# Design review: a minibinder against an IclR family regulator

The target was the pca regulon regulatory protein, an IclR family transcriptional regulator from Alphaproteobacteria.

Target sequence: MIGLAKGLAVIETFTAETPRQSITEVARRTGLDRATARRCLLTLAHHGYAEYDGKYFTLTPRVLRLGTACLATMPLPQLVQPLLDALSERIGQSSSVSILDADEIVYVARAAQRKVFSIALMPGSRLPAYCTSMGRVLLAALPAQQVRERLARGDLAPRTPRTLTDIDAIMLEVDRARTQGFAVIDQEVECGLCSIAVPVHNAHGQTVAALNVGVSAFDMPARDLPVAFLPALNQLQARLAGMLRCL

Starting binder sequence: GKLERLEKVGRDLRRDLRWTIAAFQKWLRANPGDDARLPRAEERFLENIAFVPEKNAAAVRAVLAS

Folding the sequences together gives this model.
């Protein structure tokens, strides 16, 4: 692993759950030896990307330059955000748009309602594709053999007692999403959370993103989400297809 | 023994139930004083604990009934 790659791996260990870390914790999470992790962290601090208090490191706002530049140059978030705001206000539930990046979904726009995940979701947030409604829709746009190869290489950890972790079971759900045009998730990401997603197509019919609605499992069973939300989701899907000629 | 087996069941049951209870507590905090929606949400909660293995379901029902 070259030095830049090691530094990136170190940066990526900082999450909302681990915002403040010692050298030992970073070494453990990256698999780097302690001396290497220390050098990476001190280099990040020297260049202003991390702060060091003598025991713990935290990232500084300097890292936001990269993420903000990425999001600011994307046309999709600016286009969809007002539409998500209107949708969420109309249906009373959170809505989001995400894209596929490797084996994760990346949120690019979100209209939050008062009912939220345990963790804050915002543009730039990531979740695994294999167990999310938007991820299954995005994977469904890929050739099935490619999806299977990605799942075989990935870490399919159970996030809840309901998380599908068997590749064949996941492939059945991806294939179902491909055929029916939507995916439903029943508490596979977080207990109490259900969601339904549809693909976002450009004018050429290519899937370029996914659009979802999130609902509490205590408000509605997952089996009712298609009847409740597909009309609104398909309406927005059709509108976006006309607007996304250049993607 | 019998006591040890009951303690093992209790630990496994407590883990799965804990996840569902925590999720329902979040719903309650997000919907304070919503007496109109509460009965449906409680019915949904009970339905969601039915995913607990059959051997543990009777113990859960007995605890909730008390």
């Amino acid at each position: 692993m070259i030095g830049l790659a090691k530094g990136l791996a170190v940066i990526e260990t900082f999450t909302a759950e681990t915002p403040r870390q010692s050298i030992t914790e970073v070494a453990r999470r990256t698999g780097l030896d302690r001396a290497t992790a220390r050098r990476c962290l001190l280099t990040l601090a020297h260049h202003g990307y991390a702060e060091y208090d003598g025991k713990y490191f935290t990232l500084t706002p300097r890292v936001l330059r990269l993420g903000t530049a990425c999001l600011a140059t994307m046309p999709l978030p600016q286009l969809v955000q007002p539409l998500l705001d209107a949708l969420s206000e109309r249906i009373g539930q959170s809505s989001s748009v995400s894209i596929l990046d490797a084996d994760e979904i990346v949120y690019v726009a979100r209209a939050a309602q008062r009912k939220v995940f345990s963790i804050a979701l915002m543009p730039g947030s990531r979740l695994p594709a294999y167990c999310t409604s938007m991820g299954r829709v995005l994977l469904a746009a890929l050739p099935a053999q490619q999806v299977r190869e990605r799942l075989a290489r990935g870490d399919l950890a159970p996030r809840t007692p309901r998380t599908l972790t068997d590749i064949d079971a996941i492939m059945l759900e991806v294939d179902r999403a491909r055929t029916q045009g939507f995916a439903v998730i029943d508490q596979e990401v977080e207990c109490g959370l259900c969601s339904i997603a549809v693909p976002v197509h450009n004018a050429h019919g290519q899937t370029v993103a996914a659009l979802n609605v999130g609902v509490s499992a205590f408000d509605m069973p997952a089996r009712d989400l298609p009847v409740a939300f597909l009309p609104a989701l398909n309406q927005l899907q059709a509108r976006l297809a006309g607007m996304l000629r250049c993607l | 023994g019998k006591l040890e087996r009951l303690e093992k069941v209790g630990r496994d049951l407590r883990r799965d139930l804990r996840w569902t209870i925590a999720a329902f507590q979040k719903w309650l905090r997000a919907n304070p004083g919503d007496d109109a929606r509460l009965p449906r949400a409680e019915e949904r909660f009970l339905e969601n604990i039915a995913f607990v293995p059959e051997k543990n379901a009777a113990a859960v029902r007995a605890v909730l009934a008390s």

All structures and changes in binding described here were predicted by computation, and none was confirmed by measurement.

## Helix 2, position 46

The first candidate carried L46Q in binder helix 2. The starting design could not be placed reliably on the target, so L46 had no assignable contacts. When introduced into this binder, L46Q greatly improved predicted binding, and the candidate became the incumbent. The complex now had a defined arrangement, although Q46 itself made no consistent contact with the target. Trading leucine for a polar amide may have influenced how the helices packed or which face they presented, but the contacts did not explain the gain.

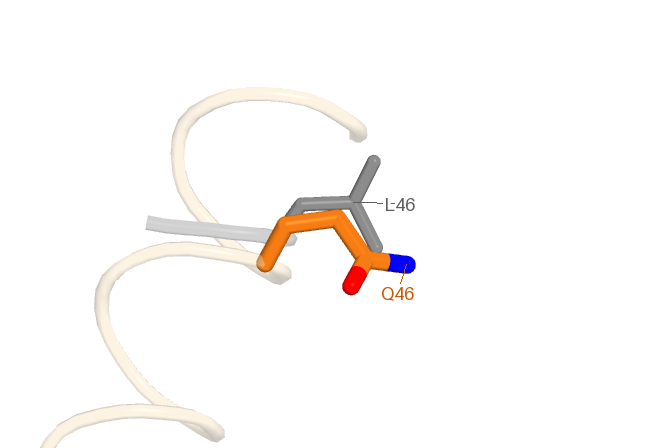
Binder mutation L46Q, with the old side chain gray and the new one orange; target residues, blue in the close-ups, are too distant to appear here. The close-ups each come from a single predicted structure, whose polar contacts are dashed; the text counts only contacts that most of the models share.

## Contacts with target P161, F218 and D219

D16E lengthened a helix 1 aspartate that rested against target P161. Predicted binding for this variant showed a large loss relative to the incumbent. The binder no longer had a dependable position on the target. Since the charge was unchanged, the extra methylene probably fitted poorly beside the proline.

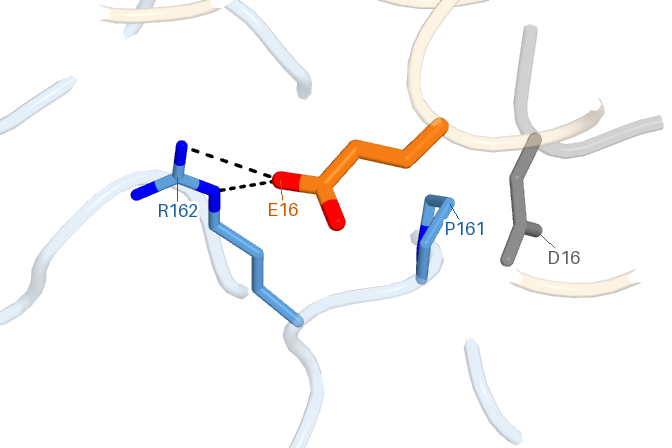
Binder mutation D16E, shown with target P161 and R162.

F24Y added a hydroxyl to a helix 1 ring that packed against target F218. On the prediction, I'd call F24Y a loser for binding by a wide margin. No credible complex emerged. A hydroxyl is costly to bury without a hydrogen-bond partner, which may be why this aromatic contact favored phenylalanine.

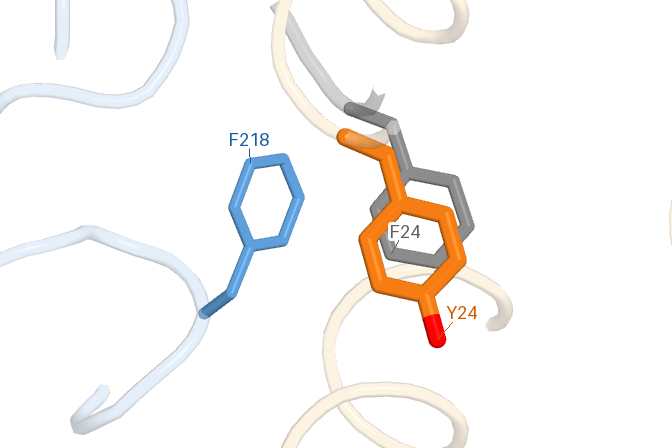
Binder mutation F24Y beside target F218.

R44K changed a helix 2 arginine that hydrogen-bonded to the backbone of target A217 and lay against F218 and P221, close to the like charge of R223. The mutant was classified as strongly reducing predicted affinity. Its placement on the target was uncertain. Lysine retained the charge but lacked the flat guanidinium group, which probably let arginine pack and donate a hydrogen bond at once.

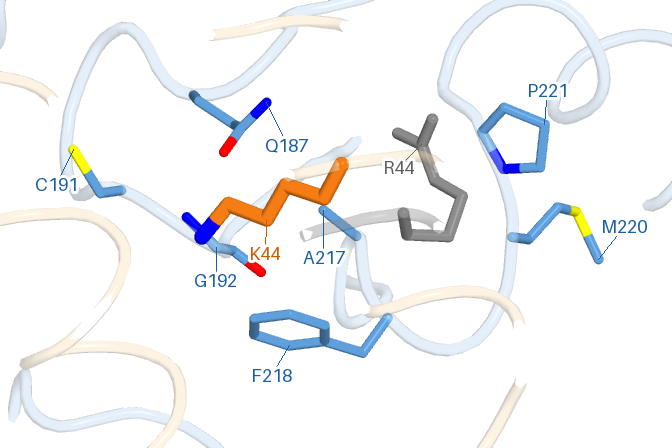
Binder mutation R44K among target Q187, C191, G192, A217, F218, M220 and P221.

R37E reversed the charge of a helix 2 residue that formed a salt bridge with target D219. Frankly, the modelled mutant looked like a long step backward. It had no well-defined binding mode. The likely cause was that glutamate replaced an attraction to D219 with a repulsion between two carboxylates.

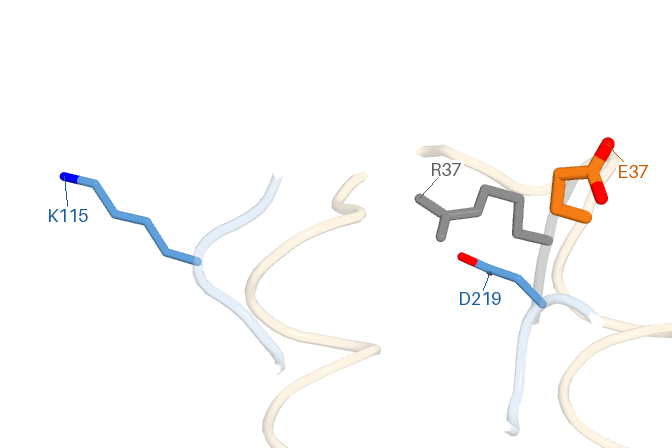
Binder mutation R37E, with target K115 and D219.

## Contacts with target P161, R162 and S118

The incumbent still carried only L46Q when F51E replaced a helix 2 ring lying against target P161 and R162. The model estimated that F51E diminished binding. E51 formed a salt bridge with R162, but the ring's packing was gone, and binder K55 also stopped packing against P161. The new ion pair apparently did not repay the lost surface contact.

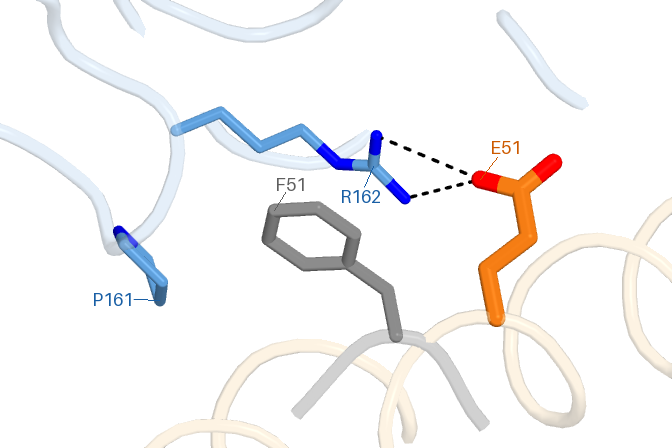
Binder mutation F51E next to target P161 and R162.

K26V put a short, branched residue in place of a helix 1 lysine that touched target S118. In this binder, the mutation was predicted to impair binding severely. The candidate could not be docked with any certainty. Valine lacks lysine's reach and charge and is less comfortable in a helix, and any of these differences could have mattered.

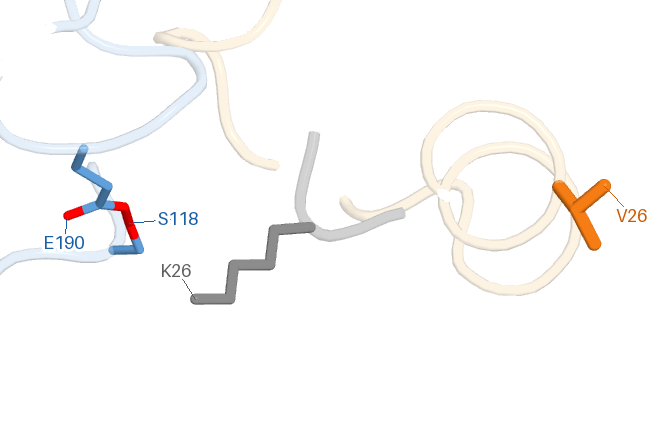
Binder mutation K26V laid onto the earlier design's pose, with target S118 and E190.

F51Q substituted a neutral amide for the phenylalanine that contacted target P161 and R162. The computed result for binding was a heavy loss against the incumbent. No reliable arrangement of the two proteins remained. Both polar replacements suggested that the ring's packing mattered here, and glutamate may have fared less badly because its salt bridge offered partial compensation.

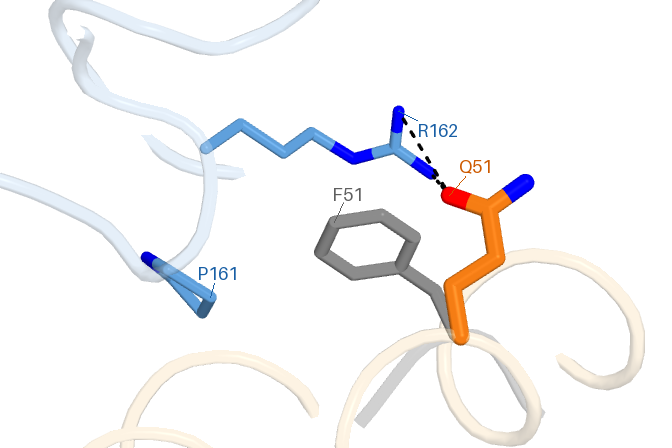
Binder mutation F51Q, with target P161 and R162.

D16F placed a large aromatic group where the binder's aspartate met target P161. I'd judge D16F a decided loser in predicted binding, far behind the incumbent. The model could not settle on a complex. Taken with D16E, this suggested limited room at position 16, since both larger residues fared poorly despite their different chemistry.

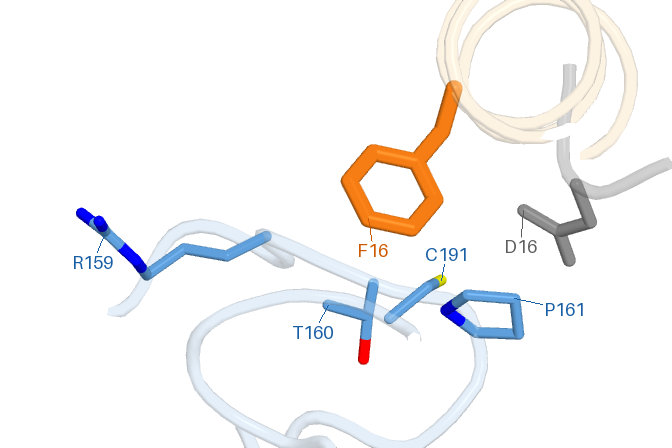
Binder mutation D16F overlaid on the earlier design's pose, with target R159, T160, P161 and C191.

## Helix 1 opposite target C191 and F218

A23G removed a methyl group that sat against target C191 and F218. The prediction classed this mutant as affinity-enhancing, and it became the incumbent, carrying L46Q and A23G. G23 only grazed those two residues. Binder W19 gained packing against target P158, while binder F45 lost its packing against F218. Glycine usually destabilizes a helix, but here the missing methyl may have let helix 1 settle more favorably against the target's loops.

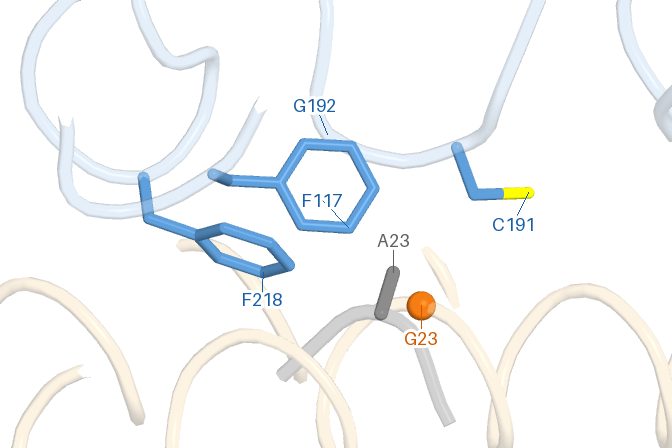
Binder mutation A23G, with target F117, C191, G192 and F218.

## Positions outside the contact surface

E42K reversed a charge on helix 2, at a glutamate with no lasting target contact. In the prediction, this mutant honestly looked like a major step backward. K42 did not engage the target either, but binder K55 lost its hydrogen bond to the backbone of target P161. An altered charge balance within the binder might have shifted the helix, although no direct contact accounted for the result.

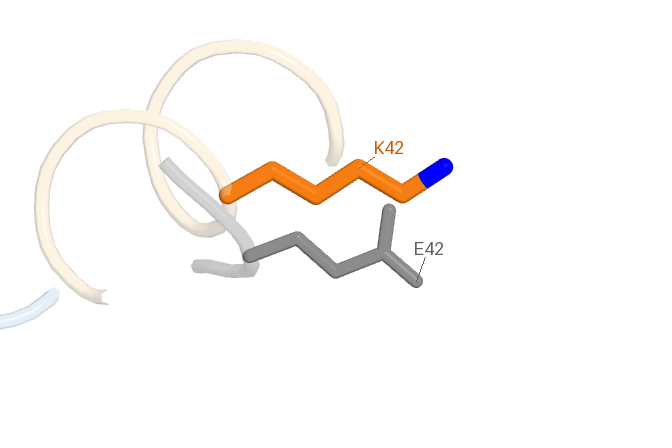
Binder mutation E42K, with no target residue near enough to draw.

E7R swapped acid for base at a helix 1 position that likewise had no regular partner on the target. The model estimated that E7R sharply diminished binding. The binder's position became indeterminate, and the contacts offered no explanation. One possibility was that E7 helped offset the many positive charges already on that helix.

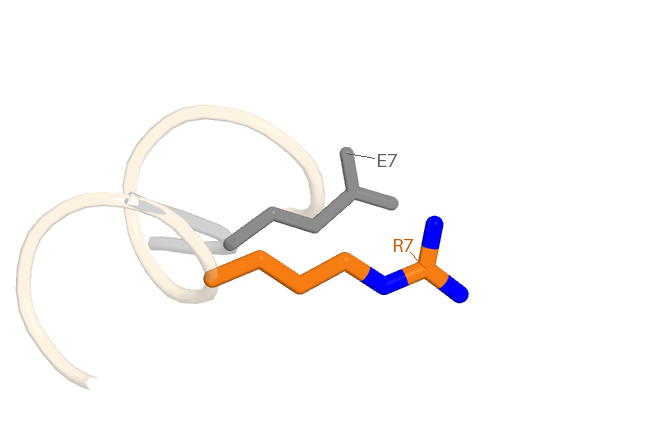
Binder mutation E7R laid onto the earlier design's pose, with no target residue close enough to show.

L13F enlarged a hydrophobic helix 1 residue that made no persistent contact with the target. Introduced into the incumbent, L13F improved predicted binding and was carried forward with A23G and L46Q. F13 also had no steady partner on the target, so the benefit was presumably indirect, perhaps through better packing between the binder's helices.

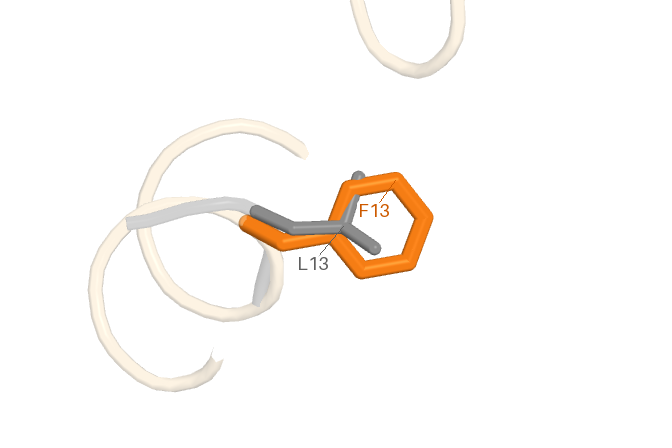
Binder mutation L13F, with no target residue within drawing range.

## Around target F218

G23A restored the methyl group at a glycine that only brushed target C191 and F218, this time with F13 present. For predicted binding, the result was a large loss relative to the incumbent. A23 again packed against both residues, and binder F45 regained its packing on F218. However, binder W19 lost contact with target P158, as did binder A30 with target V116 and binder V52 with target P161. The reversal supported the inference that even a methyl here held the binder away from contacts elsewhere.

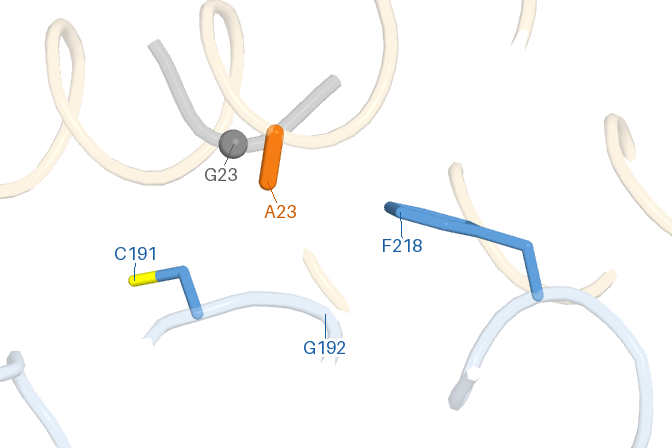
Binder mutation G23A, with target C191, G192 and F218.

F45Y added a hydroxyl to a helix 2 ring in only glancing contact with target F218. Going by the model, I'd call F45Y a heavy loser for binding. No trustworthy placement was found. So slight a contact hardly explained the loss, and the hydroxyl may instead have disturbed the binder's own hydrophobic packing.

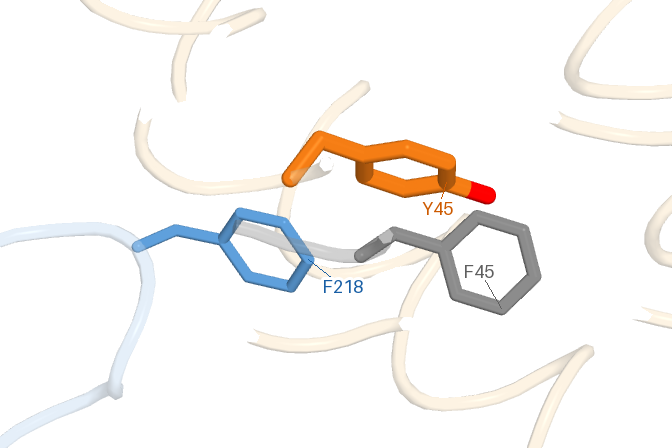
Binder mutation F45Y beside target F218.

## The whole interface

The best design combined L13F, A23G and L46Q. It was predicted to bind far better than the starting design, with a confidently modelled interface.

Final binder sequence: GKLERLEKVGRDFRRDLRWTIAGFQKWLRANPGDDARLPRAEERFQENIAFVPEKNAAAVRAVLAS

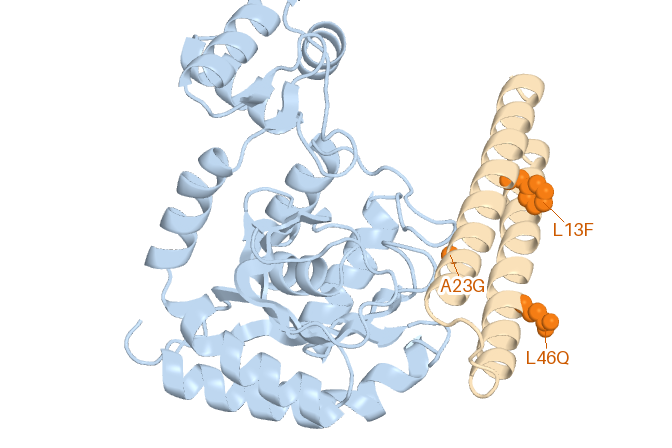
The final complex, with the target pale blue, the binder pale orange and the side chains that differ from the start as orange spheres.

Along the target loop from P158 to R162, the predictions favored close packing. Binder W19 spanned P158 through P161, D16 and V52 met P161, and F51 covered P161 and R162. Binder K55 hydrogen-bonded to the P161 backbone, and N48 to target R162 and Q187. Position 16 did best with a short aspartate, and position 51 with an aromatic ring, even when a salt bridge was available.

Around target F218, the favored design paired aromatic residues, binder F24 and W27, with a row of arginines. Binder R44 packed on target F218 and P221 and bonded to the A217 backbone, R40 bonded to the D219 backbone, and R37 formed a salt bridge with D219. Nearby positive charges at target R114 and R223 were tolerated. Binder K26 ended in a salt bridge with target E190, and A30 touched target V116. Binder positions 19, 27, 30, 40, 48, 52 and 55 were never varied, so their roles rested on modelled contacts alone.

The predictions also favored glycine at binder position 23, along with F13 and Q46 outside the contact surface. They argued against added bulk at 16 or 23, tyrosine at 24 or 45, valine at 26, lysine at 44, glutamate or glutamine at 51, and charge reversals at 7, 37 or 42.